# Side-chain substitutions in a minibinder against a Porphyromonas β-helix protein

An arginine in a loop of the target is the most distinctive residue of this site, meeting several residues of the starting binder at once. The target is a right-handed β-helix domain-containing protein from Porphyromonas sp. oral taxon 278, possibly represented by just one domain, and the binder is a 74-residue minibinder. All structures, and all gains, losses and neutral effects described here, are computed rather than measured.

Target sequence: MENLTRTPRVLFARNLVRNNRARGILINTPRPVLIEENTFDHVSGSAILFSTDNNMWYESGQTREVTIRRNLFEDVLTSLYQFTSAVISIHPIIPDLGAQRQPFYGQGAGSIRILENTFRTFDTPLLHAISTDGILWRDNRIEPTRSYPKFHPNQKRFLFEGCRNIDIAPSDTIQ

Starting binder: GHLGVPMTFEFQNKDGTTETFTLNLDVEANKTNTYDFEFKLKDGSTARIDITLEYDEDDDELRITSLQEVEDSN

The two are predicted to dock like this:
């Protein structure tokens, strides 16, 4: 009787994350995740990262359902070393992305929801997702700052590799 | 009860490389759990993390109510 899986839902809410040398938060769980009403301020890497080592965590490492809403991102990606590519990064570790039959993260349209956030950031990248199925981006405010020169090698607001069911508000795709 | 929570922390060294630390936290259900950690990086620097967690057994929900890198300015 010991085959118990105890992976709870995750709530990350109303936190202030500032001046971190790396990423704001890193999450790896198949249960629903809600990230809401936080402030991420001067984080040197991605404010939010979803990543996993699939070789080590095969039974519970897939991100399936996430809501990121009503957060404030202020001048994230301040590191001159370019180890991350966007304010929000969805980066499963995939040995051969071109060989995959279907995305590793997400579970269809609307399963990864990025809603009602405010991005007050100085550089271009906002979201980079790899191997993800079902991103909905709506009702976000993008209010560029001039705090620092743009320097990130990735100058696409949205970058998707091996993804499907991507639904980005058209007005936000203008770079 | 208690819930075992594996948490991974990732930091960037001065040379741009990253270091990852995985800890297993023991979270007592239905109360506030506060943790303070110190990690020594390869570049000789120290990263300090304060974490507050709550696990609600009835809702089966882990709440991260504080997560901060603590610096010497205060």
């Amino acid at each position: 009787m010991e085959n118990l899986t105890r992976t709870p839902r995750v709530l990350f809410a109303r936190n202030l994350v500032r001046n971190n040398r790396a990423r704001g938060i890193l999450i790896n769980t198949p249960r629903p995740v809600l990230i809401e009403e936080n402030t991420f301020d001067h984080v040197s890497g991605s404010a939010i990262l979803f990543s996993t080592d699939n070789n080590m965590w095969y039974e519970s490492g897939q991100t399936r359902e996430v809501t990121i809403r009503r957060n404030l991102f202020e001048d994230v990606l301040t590191s001159l070393y370019q180890f991350t590519s966007a304010v929000i990064s969805i980066h499963p570790i995939i040995p051969d992305l071109g060989a995959q039959r279907q995305p590793f993260y997400g579970q269809g349209a609307g399963s990864i929801r990025i809603l009602e956030n405010t991005f007050r950031t100085f550089d271009t990248p906002l979201l980079h997702a790899i191997s993800t199925d079902g991103i909905l981006w709506r009702d976000n405010r993008i209010e560029p700052t001039r705090s620092y020169p743009k320097f990130h090698p990735n100058q696409k607001r949205f970058l998707f590799e091996g993804c499907r069911n991507i639904d980005i508000a058209p007005s936000d795709t203008i770079q | 009860g208690h819930l075992g929570v594996p948490m991974t922390f990732e930091f960037q060294n001065k040379d741009g490389t990253t270091e990852t630390f995985t800890l297993n936290l023991d979270v007592e259900a239905n109360k506030t759990n506060t943790y303070d950690f110190e990690f020594k990086l390869k570049d000789g620097s120290t990263a300090r993390i304060d974490i507050t967690l709550e696990y609600d057994e009835d809702d089966d929900e882990l709440r991260i109510t504080s997560l901060q890198e603590v610096e010497d300015s205060n």

That arginine is target R21, contacted by binder S45, T46 and E69. The binder's fifth strand pairs with the target backbone at R9 and L11, while its first strand reaches target P8, R23, W57, S79 and Y81. Each round modifies the baseline, the best design so far.

## Round 1

With L3→I and Q12→R, predicted binding is on par with the baseline, which is retained. In the first strand, isoleucine rests on target P8 as leucine did. Arginine gives up glutamine's hydrogen bond to target S79, but lies against S79 and Y81 and bonds to the backbone of R21 and L80. These exchanges may roughly cancel.

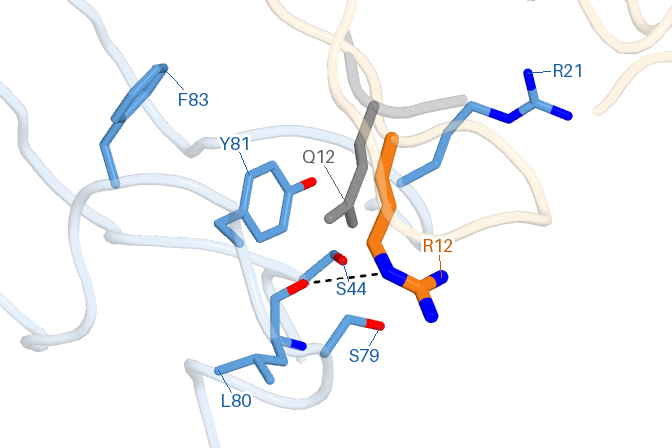
Q12→R near target R21, S79, L80 and Y81, with the old side chain gray, the new one orange and target residues blue. Dashes in these pictures mark polar contacts in a single prediction; the discussion ignores those that don't recur across predictions.

## Round 2

L62→E with S66→I signals a large predicted loss of affinity. The variant cannot be placed reliably. In the baseline, binder L62 touches target P8 and pairs with R9 and L11, and S66 hydrogen-bonds to N15. Placing a charge against the proline ring is one plausible cost, although neither substitution is isolated.

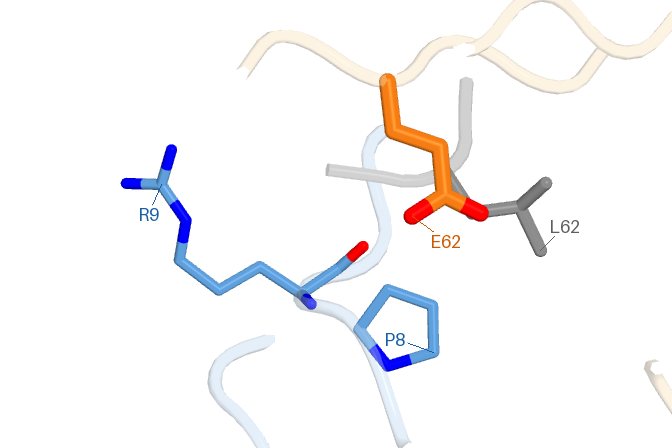
L62→E beside target P8 and R9, with the variant laid onto the earlier pose.

## Round 3

Q12→Y with E61→A probably weakens binding, according to the model. The pose becomes uncertain. Alanine cannot reproduce E61's salt bridge to target R9 and offers little surface to R9 and L11, while tyrosine may fit poorly where glutamine bonded to S79.

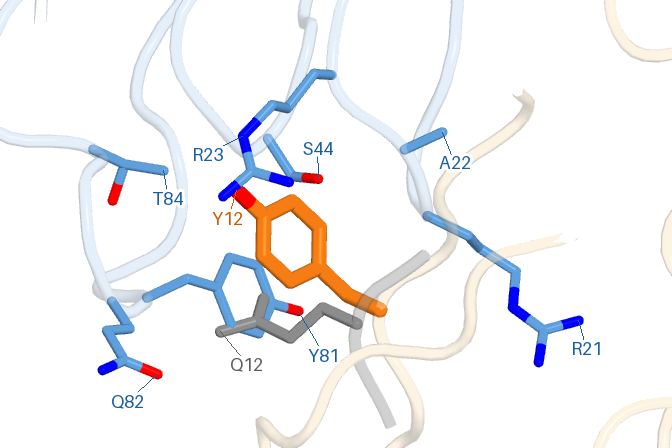
Q12→Y near target R21, R23 and Y81.

## Round 4

T18→Y with E69→Q is predicted to bind more loosely than the baseline. No dependable pose emerges. Binder T18, in the second strand, only grazes target R23, so a large ring may be hard to accommodate. Glutamine also removes the charge behind E69's salt bridge to target R21.

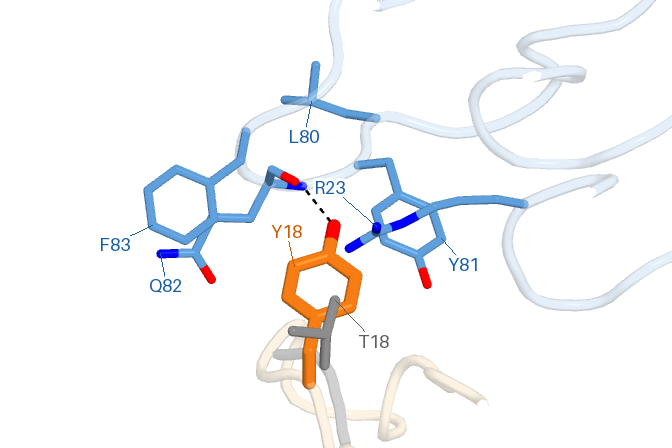
T18→Y near target R23, Y81 and F83.

## Round 5

For Q12→N, E61→L and L62→R, the calculation points to a large affinity loss. The binder's placement is unresolved. Asparagine shortens the reach toward target S79, leucine forgoes the R9 salt bridge, and arginine replaces a nonpolar contact with P8. Their separate effects are unknown.

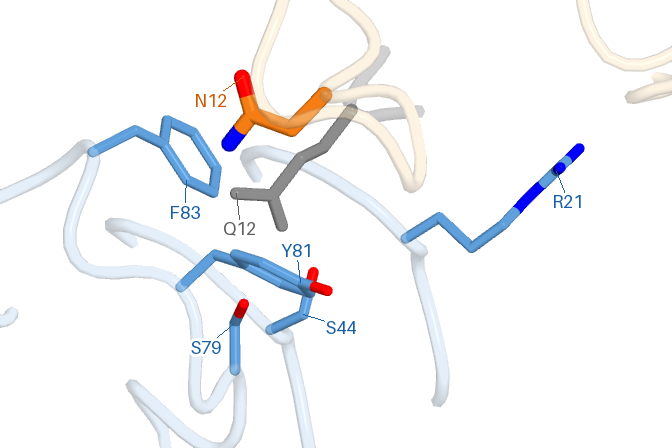
Q12→N near target R21, S79 and Y81, with the variant laid onto the earlier pose.

## Round 6

D15→S with D60→F probably lowers affinity sharply in the model. Again the pose is unreliable. Binder D15 lies in a loop without persistent target contact, whereas D60, in the fifth strand, touches target P8 and forms a salt bridge with R31. Losing that charge pair is the more evident liability.

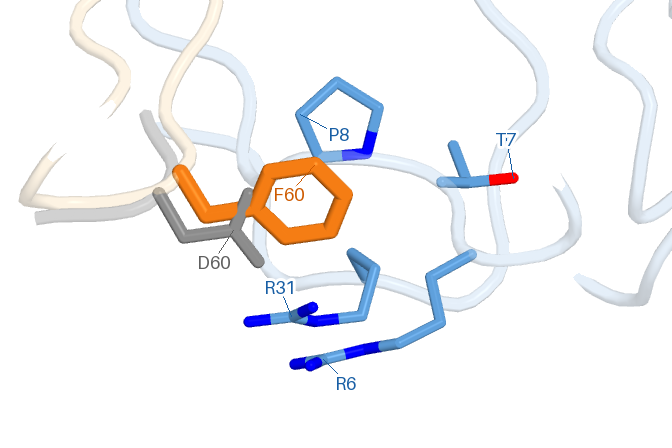
D60→F near target R6, P8 and R31.

## Round 7

F11→A with D60→S gives a looser predicted binder. Its position on the target is uncertain. Serine is polar but cannot replace the salt bridge to target R31. Binder F11 only brushes target A22, so removing its ring might instead affect the binder's own packing.

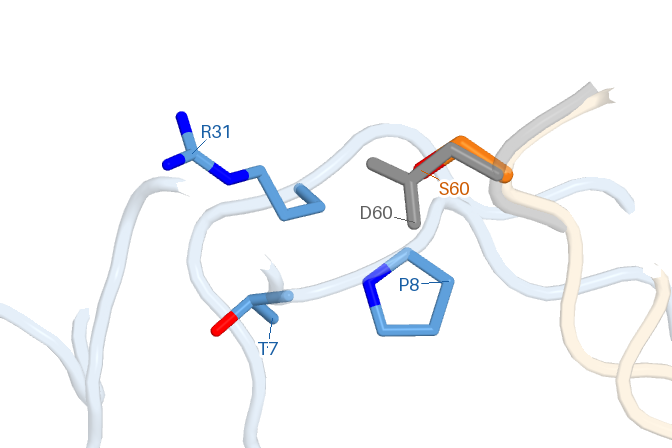
D60→S near target T7, P8 and R31.

## Round 8

M7→Q with T18→A registers a predicted affinity gain and becomes the baseline. Position 7 has no persistent target contact before or after. A18 trades threonine's marginal contact with target R23 for packing against F83, and binder E69 gains a backbone hydrogen bond with target N19. A small nonpolar side chain may let the second strand settle closer.

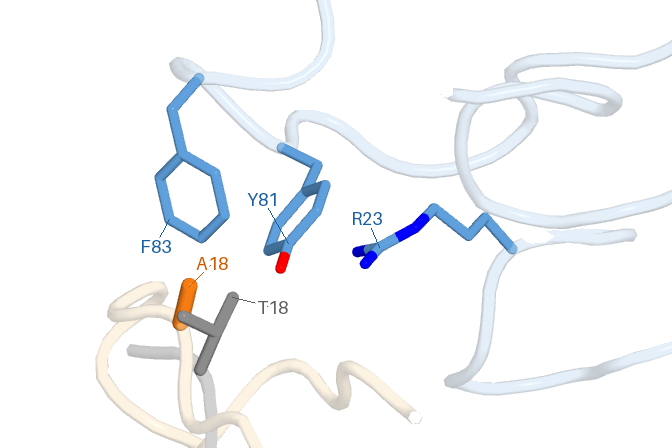
T18→A near target R23, Y81 and F83.

## Round 9

A47→V with E61→L probably strengthens binding in the model, and both are carried forward. Valine, in the fourth strand, turns a glancing contact with target R21 into packing. L61 lies against target R9 and V10, giving up the salt bridge and the L11 contact. Binder E69 now leans on target N20 and R21 without its salt bridge, and T46 loses its bond to R21.

Nonpolar contact with the arginines' long aliphatic stems may outweigh the lost charge pairs. E61→L also appeared in round 5, suggesting that its companions caused that decline.

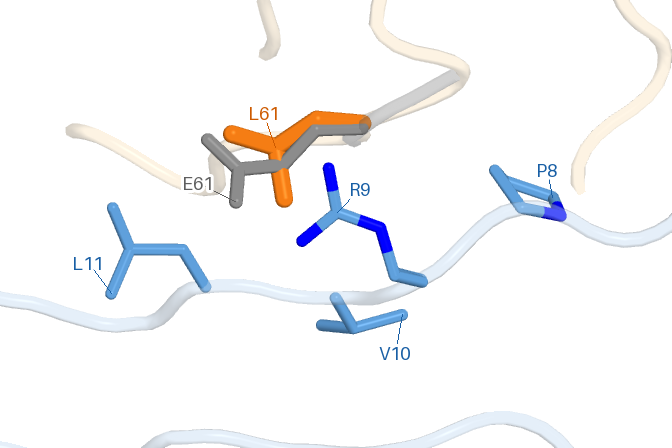
E61→L beside target R9, V10 and L11.

## Round 10

With F11→Y, Q12→S and T17→F, predicted binding is far looser than the baseline. Tyrosine preserves the baseline's packing against target A22, and position 17 stays clear of the target. Q12, by now bonded to both R21 and S79 and resting against Y81, becomes a serine with only faint contacts. Binder E10 and E69 also lose bonds to the backbone of target R23 and A22, respectively. Serine may be too short to anchor this strand.

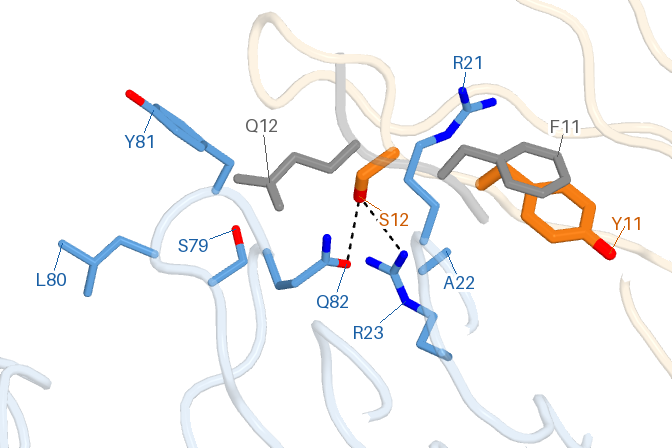
Q12→S and F11→Y near target R21, A22, S79 and Y81.

## Round 11

F11→L, K14→L and L67→Y together indicate a computed affinity gain and enter the baseline. L11 keeps the contact with target A22, and L14, in a loop, adds packing against R21 that lysine lacked. Y67 retains leucine's contacts with target F12 and I25, extends to V17 and G24, and hydrogen-bonds to the backbone of R23 and G24. A ring with a polar tip appears to suit this patch, though credit cannot be divided.

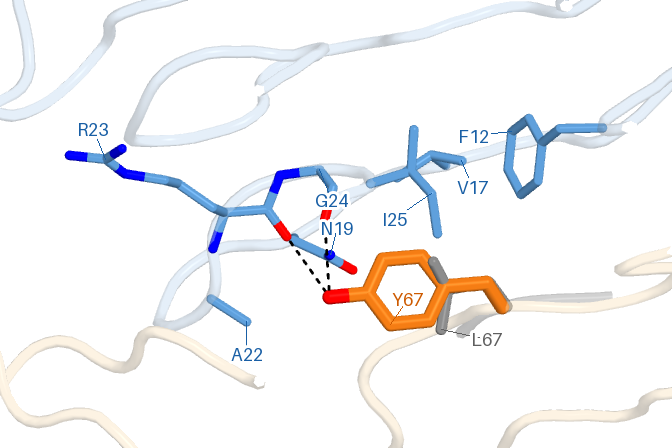
L67→Y among target F12, V17, R23, G24 and I25.

## Round 12

E10→K, G16→K and L61→I probably cost a great deal of affinity, by this calculation. No trustworthy pose is obtained. Binder E10 pairs with target R23 through both backbone and salt bridge, so lysine would bring like charges together. K16 adds bulk near target Y81, and isoleucine reshapes the side chain facing R9 and V10.

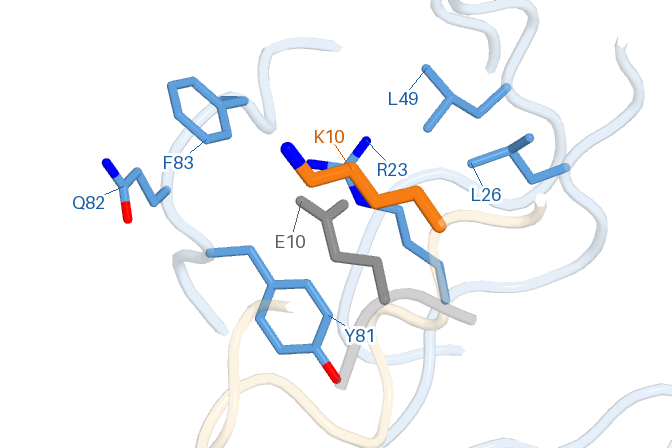
E10→K near target R23, L26 and Y81, with the variant laid onto the earlier pose.

## Round 13

L62→F with E69→I is predicted to bind much more loosely. Phenylalanine keeps leucine's contacts. E69, however, hydrogen-bonds to the backbone of target N20, R21 and A22, which an isoleucine side chain cannot do, and I69 touches only N19. Binder E71 picks up N20 and R21, apparently without compensating, while the first strand loses contacts with target P8, R23 and L26.

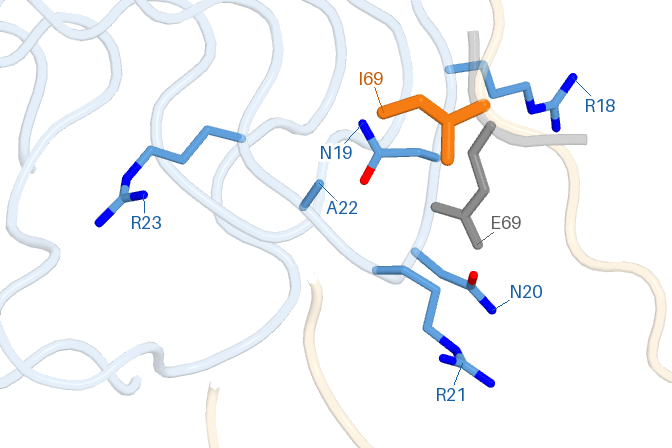
E69→I beside target N19, N20, R21 and A22.

## Round 14

D60→Y with E69→L marks another large predicted affinity loss. Tyrosine keeps the backbone pairing and reaches target R6, but forfeits the R31 salt bridge. Leucine, like isoleucine, retains only N19, and binder E10 again loses its pairing with target R23. The repetition suggests that this target loop needs a hydrogen-bond acceptor.

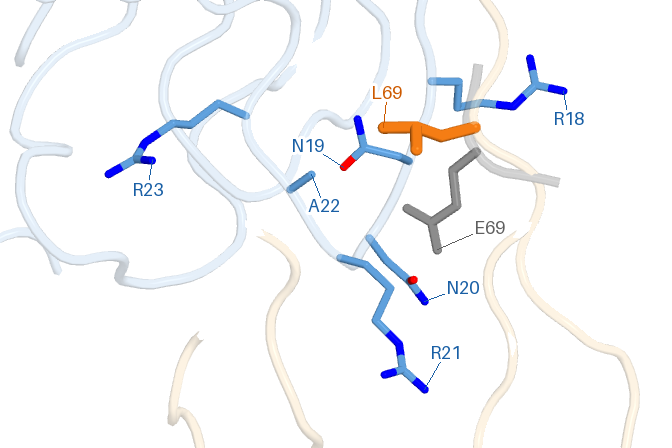
E69→L beside target N19, N20, R21 and A22.

## Round 15

L41→F with S45→Y probably weakens modelled binding severely. Position 41, in the third strand, loses its slight contact with target R21, while Y45 keeps serine's hydrogen bond to R21 and adds packing. Although binder E69 regains its salt bridge, Q12 loses a backbone bond with R21 and E10 loses pairing and packing with R23. Extra bulk around R21 may displace the first strand.

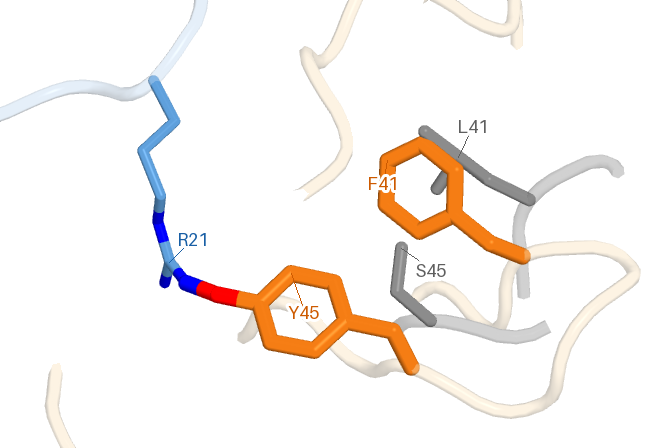
S45→Y and L41→F around target R21.

## Final design and target preferences

The best design is that of round 11, carrying M7→Q, F11→L, K14→L, T18→A, A47→V, E61→L and L67→Y. It has a confidently modelled interface and is predicted to bind far better than the start.

Final binder: GHLGVPQTFELQNLDGTAETFTLNLDVEANKTNTYDFEFKLKDGSTVRIDITLEYDEDDDLLRITSYQEVEDSN

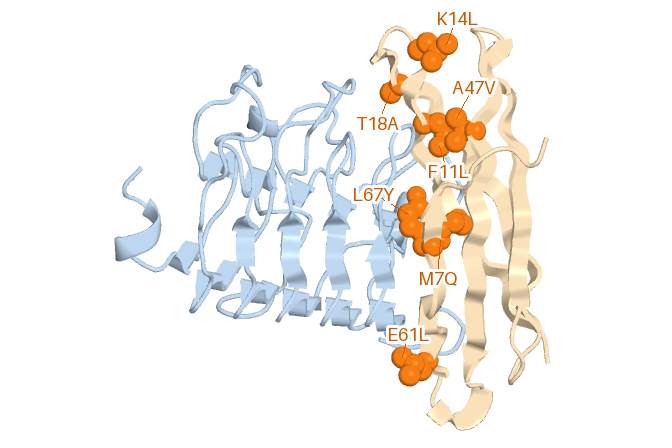
The final complex, with the target pale blue, the binder pale orange and side chains that differ from the start shown as orange spheres.

The predictions favor a fifth strand paired with target R9 and L11, with leucines at binder positions 61 and 62 and tyrosine at 67 against target F12, V17 and I25. Around target R21, they favor aliphatic side chains at 14 and 47, serine at 45, and a long polar residue at 12, either glutamine or arginine. A small residue appears to suit position 18. Acidic side chains are favored at binder 10 for target R23, at 60 for R31, and at 69 for the N20–A22 backbone.

Since substitutions were always combined, individual preferences remain inferences. The predictions argue against removing those acids, charging position 62, shortening position 12 or crowding target R21 with aromatic rings.